A serine sits among the leucines, isoleucines and valines of a beta-sheet face on the target, the iron-only hydrogenase system regulator from Bacillota. The binder is a 91-residue minibinder that lays its first two helices across this face. Nothing here is measured in a lab: the structures are computed, and each effect is judged by how a prediction model rates the interface.

Target sequence: MTVCSGYAFLAYPFFGIGRYHMQTRIAVIGIIVENKDSVESVNGLLHQYGQYIIGRLGLPYEKKKVNIISVVVDAPQDIISALSGKLGRLQGINSKALYSNIGS

Starting binder sequence: SNISPQEIQDFRDIFEFIIEAIDKYFGDEDGSLEALNRAIERIALVIIRAFILAGLSKEAIEELADELAELLEEYGYSPDEFREAVEELLQ

Modelled complex:
Amino acid sequence: MTVCSGYAFLAYPFFGIGRYHMQTRIAVIGIIVENKDSVESVNGLLHQYGQYIIGRLGLPYEKKKVNIISVVVDAPQDIISALSGKLGRLQGINSKALYSNIGS
Amino acid sequence: SNISPQEIQDFRDIFEFIIEAIDKYFGDEDGSLEALNRAIERIALVIIRAFILAGLSKEAIEELADELAELLEEYGYSPDEFREAVEELLQ
């Protein structure tokens, strides 16, 4: 089963109407998926947090079974930390997050 | 500018992390350099658009773009199309 199989992903403007924005921040998460067995888990997590994702782009490389995913999240800090922590527990995943205080 | 020196460094660090991964896993492919350049550009532009939406000033965006351009050159990639795309976004 191929996940992140190069579907075109457009950055969507945030379309929240009246969502709470108390203490939200922008975070960028770079995700390198080196173990194909974890691709489904990564996509599941990103789906679970989908309401907070305001942009993402994936670069699948079938030849070496690697996926490079960039995700932009607009969410409260505890949500960003939870997503980042869950990603960090997956096998064969390297991730790094940038947190911003912009607009706070 | 509404971006701190620490945020600029963190921005550079995450893009270096991404570029290093791309170079590590894709850089040995014949004829792949332009495709990798475009891929890095696309990632950077998604992020730049998000920061524009979040309210980063034009000056802060230009500073981030300059940092990424320097990083691209350090890894042997051209910053030219990326710089043009950022200018277009800031118009």

Binder helix 1 runs from target Asn101 and Leu98, over Gly30 and Ile32, to Glu34. Helix 2 returns across target Leu57 and that serine, Ser70, toward Val72 and Ile26. Each trial makes a substitution in the reference, the best design so far, which at first is the starting binder.

Trial 1 is Ile14Leu, in helix 1, where the binder's isoleucine lies against target Val28, Ile29, Lys96, Ala97 and Leu98. Predicted binding is about the same, and the reference stands. The leucine keeps target Val28, Lys96 and Leu98 but not the others, while binder Val46 loses target Gly55 and binder Phe51 loses target Ile26 and Ile102. In this background, either hydrophobic isomer seems to serve.

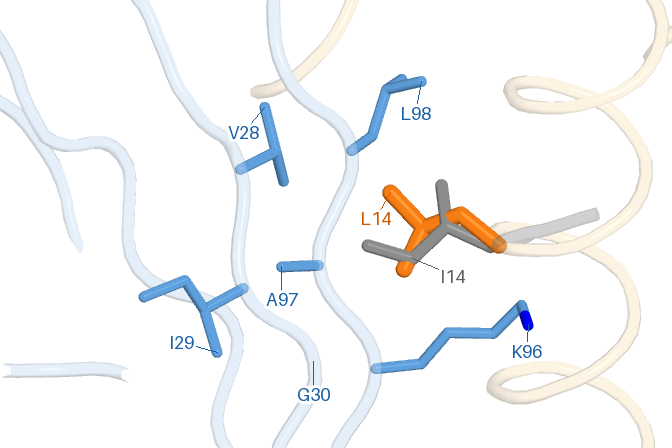
Ile14Leu beside target Val28, Lys96 and Leu98, with the old side chain in gray, the new one in orange and the target's residues in blue. Here and below, any dashes link polar atoms that lie close in one sampled model; some don't hold up in repeat predictions, and the text doesn't count them.

Trial 2, Leu56Ile, changes a binder residue in the loop after helix 2 that rests on target Ile102. The variant is predicted to bind about as well as the reference and is not kept. Isoleucine meets the same target residue, and binder Phe11 picks up target Val28. The loop contact appears indifferent to where the side chain branches.

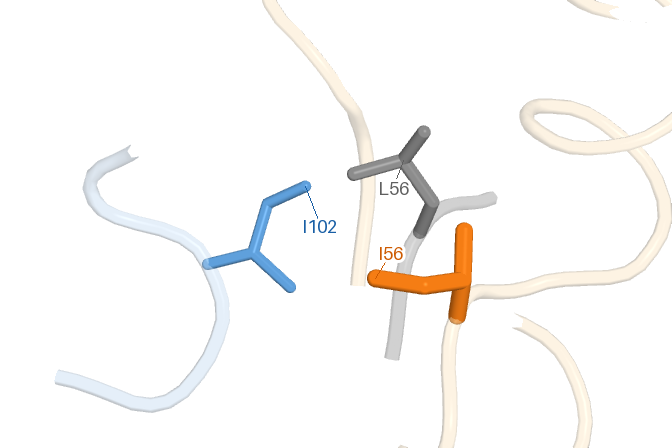
Binder substitution Leu56Ile next to target Ile102.

In trial 3, Ile14Asp replaces the helix 1 isoleucine that covers target Val28, Ile29 and the stretch from Lys96 to Leu98. This design is predicted to bind far worse and is dropped. It cannot be placed reliably on the target, so there are no new contacts to read. The likely cost is burying a charged carboxylate against hydrophobic side chains, where it would shed water with little compensation.

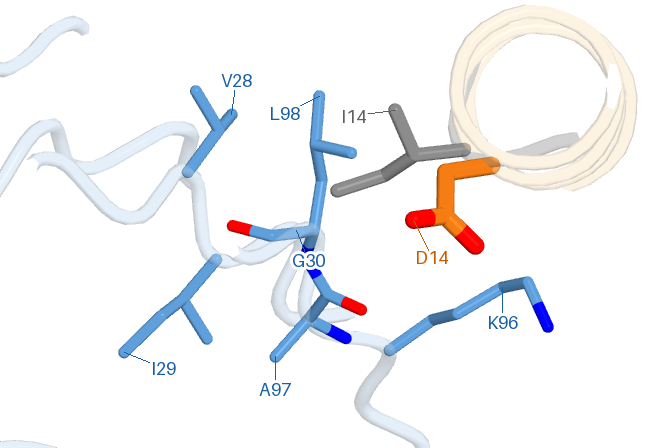
Ile14Asp, with the variant laid onto the earlier design's pose, near target Val28, Lys96 and Leu98.

Trial 4 makes Arg42Trp in helix 2, where the binder's arginine leans on target Leu57. Predicted binding is worse, so the arginine stays. The modelled complex is too uncertain to show what the tryptophan does. Arginine can lay its flexible stem on a leucine while its charged tip stays in water, and a broad, rigid indole may not fit the same space.

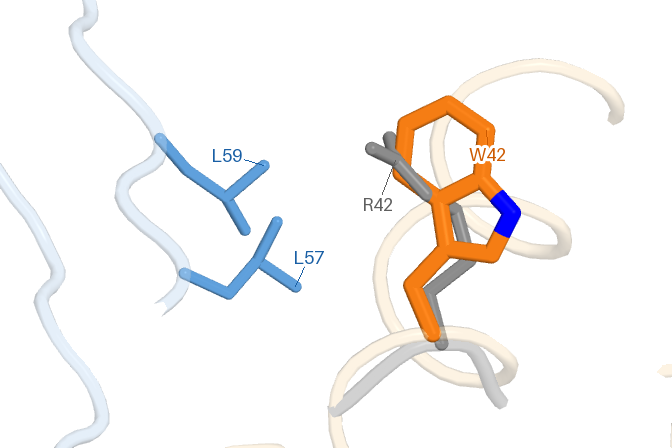
Arg42Trp with target Leu57 and Leu59.

Phe17Val is trial 5. The binder's phenylalanine, in helix 1, spans target Gly30, Ile32, Asn94, Ser95 and Lys96. With valine the design is predicted to bind far worse, and the reference is unchanged. No dependable binding arrangement emerges. Because glycine has no side chain, target Gly30 probably leaves a hollow in the sheet that an aromatic ring can fill and a short valine cannot reach.

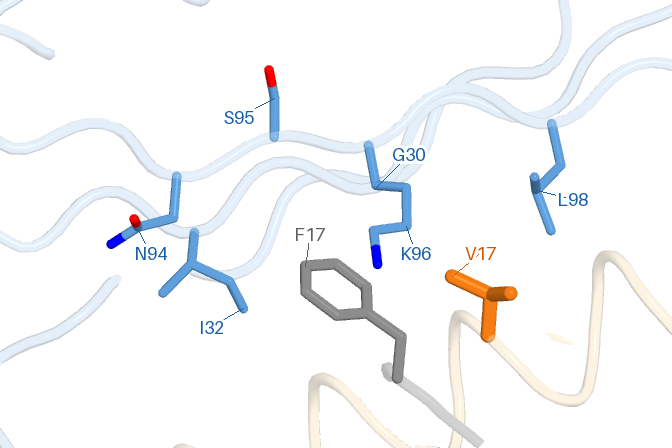
Phe17Val among target Gly30, Ile32, Asn94, Ser95 and Lys96.

Trial 6 is Tyr25Thr, near the end of helix 1. The binder's tyrosine hydrogen-bonds to target Glu34 and lies against Glu34 and Val66, while its backbone hydrogen-bonds to target Lys64. The prediction is for far worse binding, and tyrosine is retained. The variant's position on the target is unresolved. Threonine also carries a hydroxyl, but presumably holds it too close to the helix to reach the glutamate, and it has no ring to cover the valine.

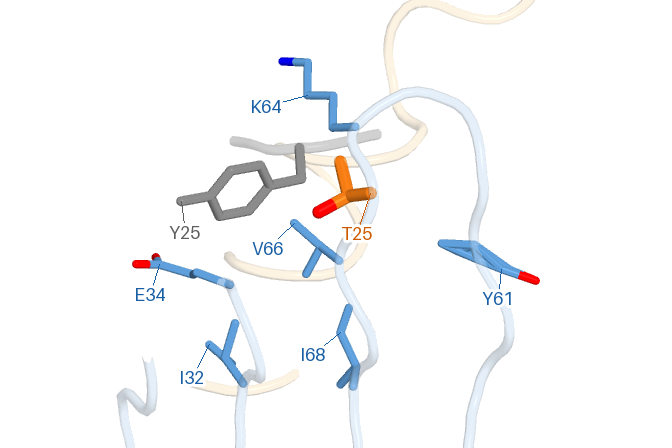
Tyr25Thr and the surrounding target residues, including Glu34, Lys64 and Val66.

Trial 7, Lys24Tyr, alters the neighbouring helix 1 residue, which only grazes target Glu34 and Lys64. Predicted binding hardly moves, and the substitution is set aside. The tyrosine just brushes target Lys64, while binder Phe26 gains a contact with target Leu59. The position seems too peripheral for an added ring to matter.

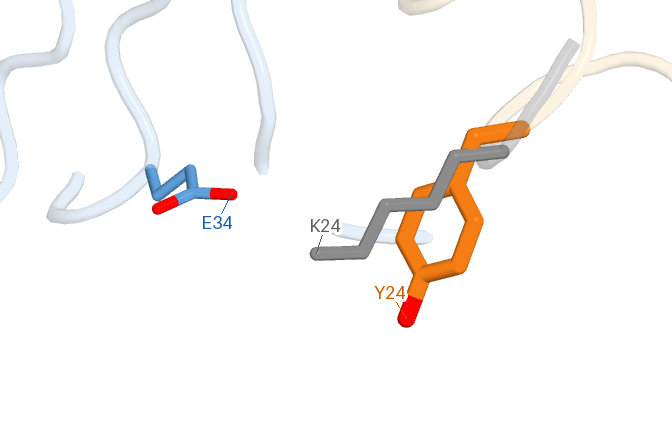
Binder substitution Lys24Tyr near target Glu34.

In trial 8, Leu56Met replaces the binder's loop leucine where it touches target Ile102. The design is predicted to bind neither better nor worse, so the reference holds. Methionine keeps that contact and nothing else shifts. Together with the isoleucine result, this suggests that hydrophobic side chains of about this size are interchangeable here.

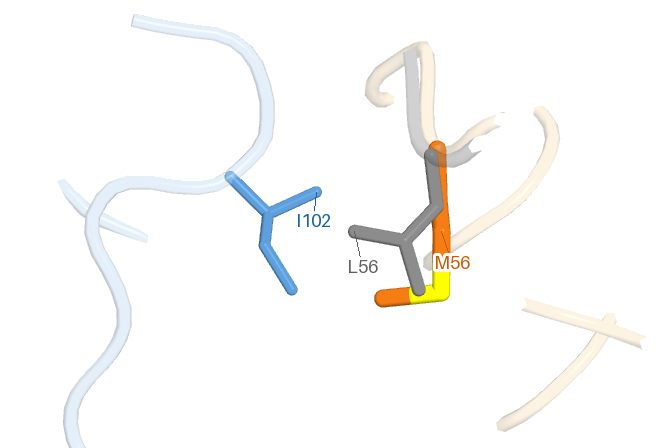
Leu56Met alongside target Ile102.

Trial 9 is Ile43His, in helix 2, where the binder's isoleucine sits over target Leu57, Leu59 and Ser70. The variant is predicted to bind better and becomes the reference. Histidine keeps target Leu57 and Ser70, exchanges Leu59 for Ile68 and Ile69, and forms a hydrogen bond to Ser70. Binder Phe26 also gains target Leu59, and binder Val46 gains target Leu57. The likely advantage is that the imidazole gives the serine a polar partner, which isoleucine cannot, while its flat ring still fits among hydrophobic neighbours.

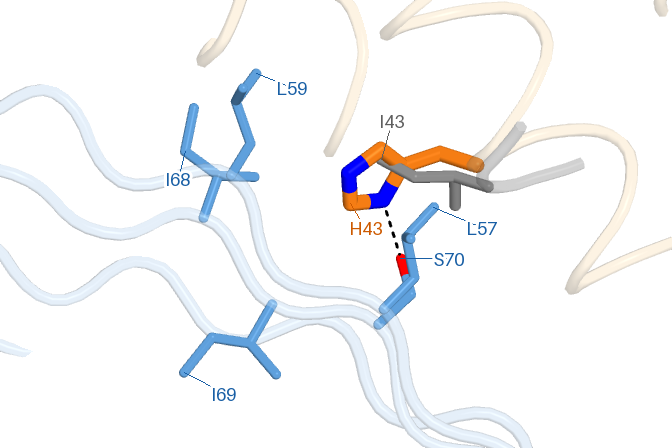
Ile43His with target Leu57, Leu59, Ile68, Ile69 and Ser70.

Trial 10 applies His43Leu to that histidine, with its bond to target Ser70 and its packing against Leu57, Ile68 and Ile69. Leucine is predicted to bind worse, and histidine stays. The new side chain makes only glancing contact with target Leu57 and Ser70. It loses both the hydrogen bond and the close fit, so hydrophobicity alone appears to be a poor replacement.

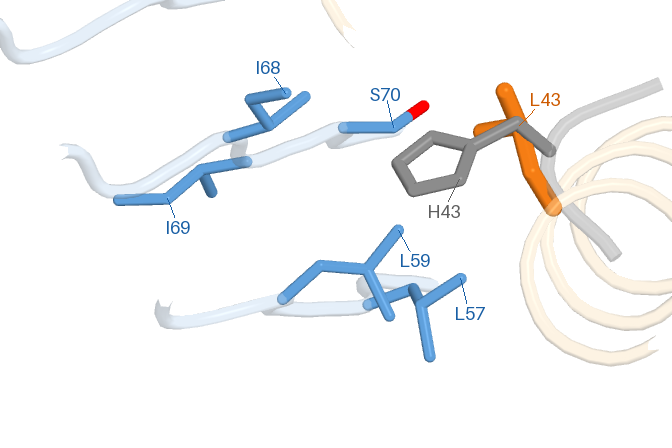
His43Leu opposite target Leu57, Ile68, Ile69 and Ser70.

Ile22Met, trial 11, changes a helix 1 residue that contacts target Leu59 and Ile68. There is no clear change in predicted binding, and isoleucine remains. Methionine reaches the same partners. Elsewhere, binder Phe11 loses target Leu98, binder Phe26 loses target Leu59, and a salt bridge from binder Asp28 to target Lys64 disappears. The patch seems to accept a more flexible hydrophobic chain without rewarding it.

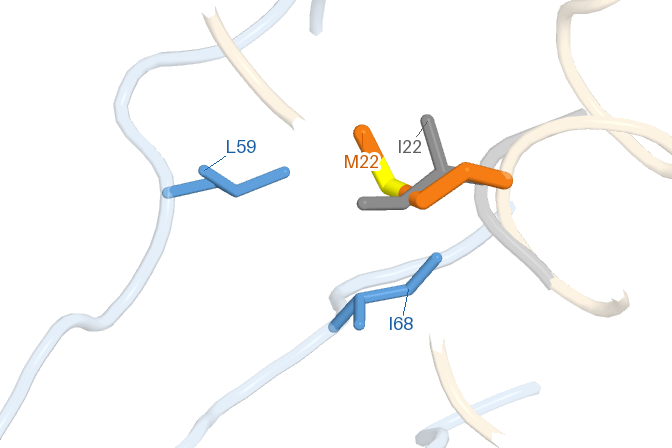
Ile22Met beside target Leu59 and Ile68.

Trial 12 makes Asp10Met, early in helix 1, where the binder's aspartate touches target Leu98. The design is predicted to bind worse and is not carried forward. Methionine still touches that leucine, and binder Ile18 gains target Ile68, so the contacts do not explain the decline. A hydrophobic neighbour on the target is evidently no guarantee that a hydrophobic replacement will help.

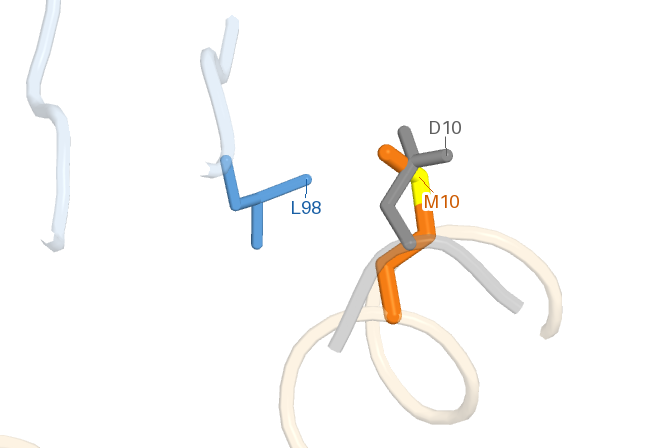
Binder substitution Asp10Met next to target Leu98.

Trial 13 repeats Phe17Val, now in a binder carrying His43. The phenylalanine still covers target Gly30, Ile32 and Asn94 through Lys96. Once again predicted binding is far worse, and the ring is kept. As before, the variant finds no trustworthy placement. The hydrogen bond on helix 2 apparently cannot make up for lost packing under helix 1.

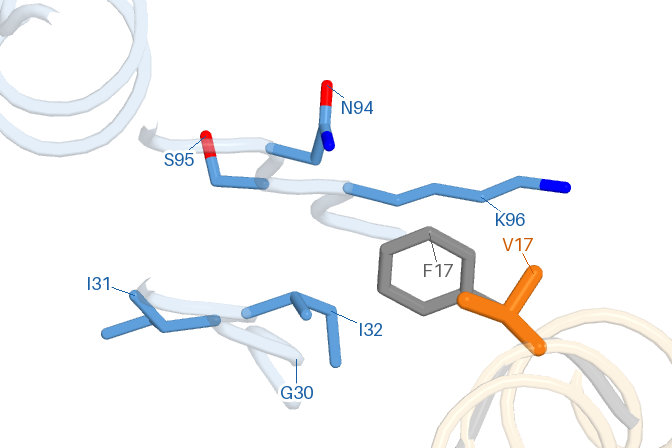
Phe17Val facing target Gly30, Ile32 and Asn94 through Lys96.

In trial 14, Ala54Tyr replaces an alanine at the end of helix 2 that meets target Ile26. Predicted binding stays level, so the reference keeps alanine. The tyrosine extends beyond target Ile26 to Ile54 and Asp74. Binder Glu7 gains a hydrogen bond to the backbone of target Asn101, and binder Ile18 gains target Ile68. There seems to be room for a large residue at this edge, but covering more surface brings no evident benefit.

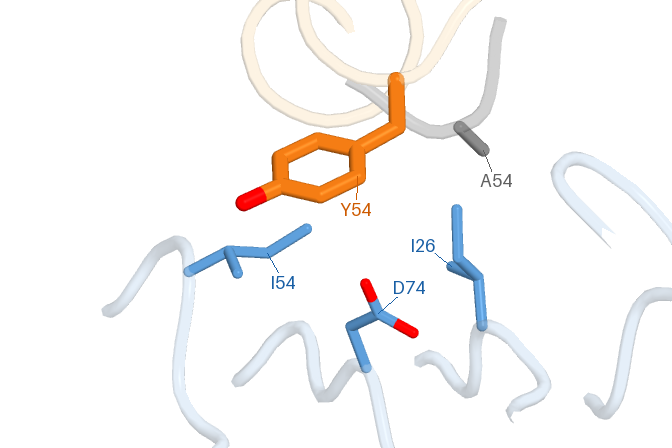
Ala54Tyr, with the old binder laid onto the new pose, near target Ile26, Ile54 and Asp74.

Trial 15 is His43Arg, at the helix 2 histidine that bonds to target Ser70 amid Leu57, Ile68 and Ile69. The arginine variant is predicted to bind worse and is discarded. Its side chain lies along target Leu57 and Leu59 and hydrogen-bonds to the backbone of Gly58 instead of to the serine. Binder Glu7 gains its bond to target Asn101, while binder Asp28 loses its salt bridge to target Lys64. Arginine is probably too long for this spot. Among isoleucine, leucine, arginine and histidine, only histidine combines a compact shape with a bond to the serine.

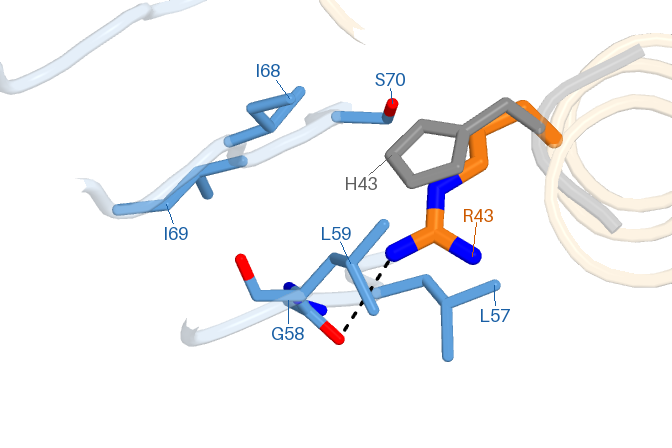
His43Arg with target Leu57, Gly58, Leu59 and Ser70.

Trial 16 returns to Ile14Leu, with the binder's isoleucine now resting on target Val28, Lys96 and Leu98. This time the design is predicted to bind better, and Leu14 joins His43 in the reference. Leucine has the same partners. Binder Lys24 gains a salt bridge to target Glu34, while binder Asp28 loses its bridge to target Lys64, and binder Asp10 and His43 lose their packing against target Leu98 and Ser70 respectively. These shifts offer no clear explanation. His43 is the only sequence difference from trial 1, so it may seat the helices in a way that suits leucine's shape. A substitution that is neutral in one background can be worth retesting in another.

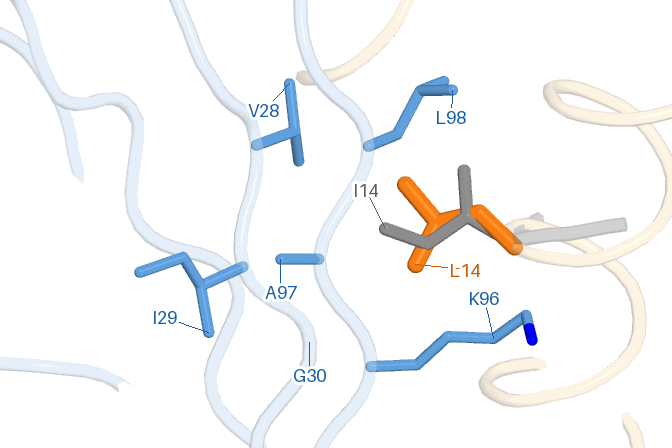
Ile14Leu amid target Val28, Gly30, Lys96 and Leu98.

Trial 17, Phe11Ala, changes a helix 1 phenylalanine that lies against target Leu98. The variant is predicted to bind far better and takes over as the reference. Alanine still touches that leucine, which binder Ile47 now reaches from helix 2 as well. Binder Glu7 gains the hydrogen bond to the backbone of target Asn101, and binder Glu29 forms a salt bridge with target Lys64. A plausible reading is that the ring crowds the interface and that a methyl group lets both helices settle onto the sheet. Alanine's strong preference for helices may also contribute.

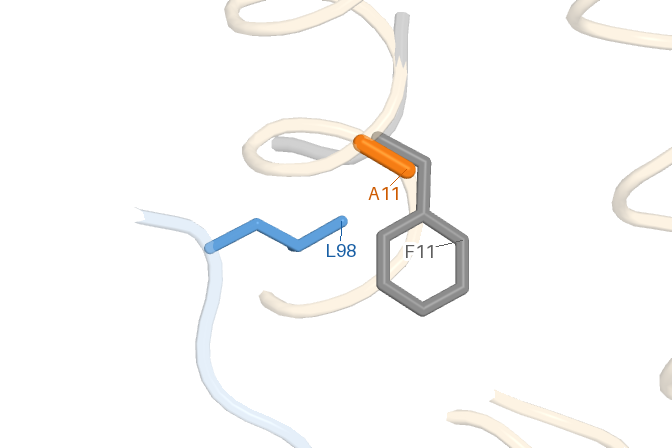
Binder substitution Phe11Ala beside target Leu98.

Leu56Ala is trial 18. In the current reference, this binder loop leucine has no consistent contact with the target. Predicted binding is better with alanine, which is carried forward. The alanine only skims target Ile102, and binder Phe26 loses target Leu59, so no new packing accounts for the gain. Bulk here may be a hindrance that the similarly sized isoleucine and methionine do not relieve, although those trials use an earlier background.

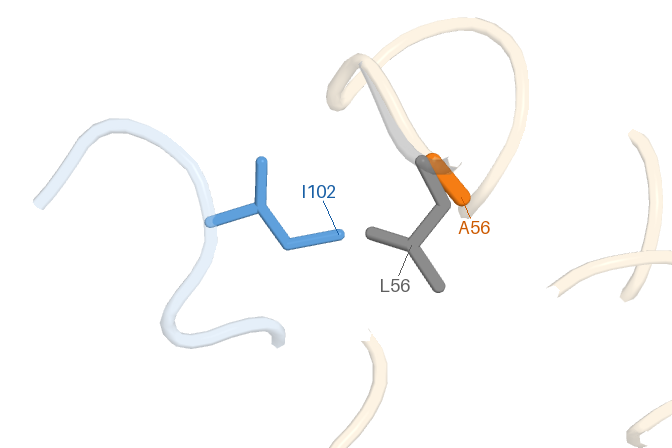
Leu56Ala, with the old binder laid onto the new pose, next to target Ile102.

Trial 19 makes Ile18Met in helix 1, where the binder's isoleucine is now only in light contact with target Ile68 and Ser70. The two designs are predicted to bind about equally, and isoleucine stays. Methionine settles against target Gly30 and Ile32. Binder Phe17 already covers both, which may be why the extra contact adds little.

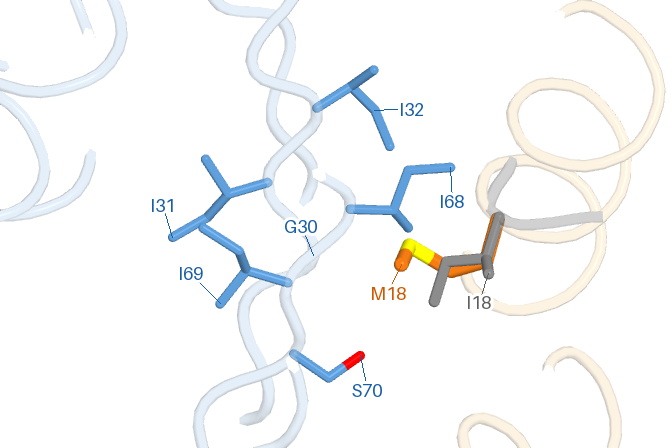
Ile18Met among target Gly30, Ile32, Ile68 and Ser70.

The best design overall is the reference from trial 18, which carries Phe11Ala, Ile14Leu, Ile43His and Leu56Ala. It is predicted to bind far better than the starting binder, and its interface is modelled with confidence.

Final binder sequence: SNISPQEIQDARDLFEFIIEAIDKYFGDEDGSLEALNRAIERHALVIIRAFILAGASKEAIEELADELAELLEEYGYSPDEFREAVEELLQ

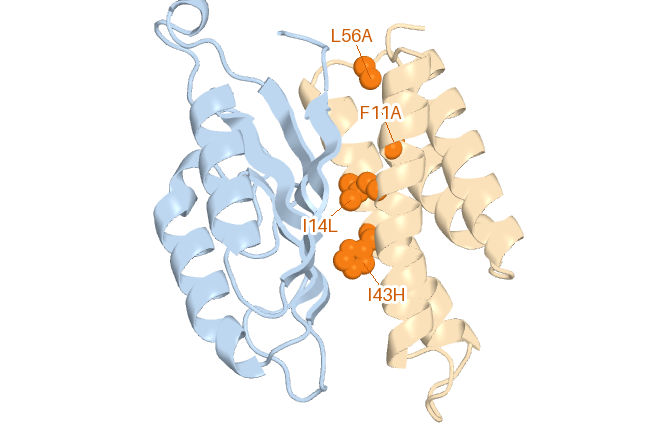
The whole final complex, with the target in pale blue, the binder in pale orange and the side chains that differ from the start as orange spheres.

On this target, the predictions favor two helices fitted closely to a hydrophobic sheet, with polar groups placed where the target offers a partner. Helix 1 relies on a hydrophobic residue at binder position 14, preferably leucine once His43 is present, against target Val28 and Leu98. It also relies on phenylalanine at 17 over target Gly30, and on tyrosine at 25 reaching target Glu34 and Val66. On helix 2, the predictions favor histidine at 43, bonded to target Ser70, and arginine over tryptophan at 42, beside target Leu57. Binder Glu7 and Glu29 make polar contacts with target Asn101 and Lys64 at opposite ends of the site, though neither is tested directly.

Alanine is the favored residue at binder positions 11 and 56, while the replacements tried at 18, 22, 24 and 54 bring no predicted gain. The predictions argue against aspartate at binder position 14, short side chains in place of the rings at 17 and 25, methionine in place of Asp10, and either a purely aliphatic residue or a long arginine at 43.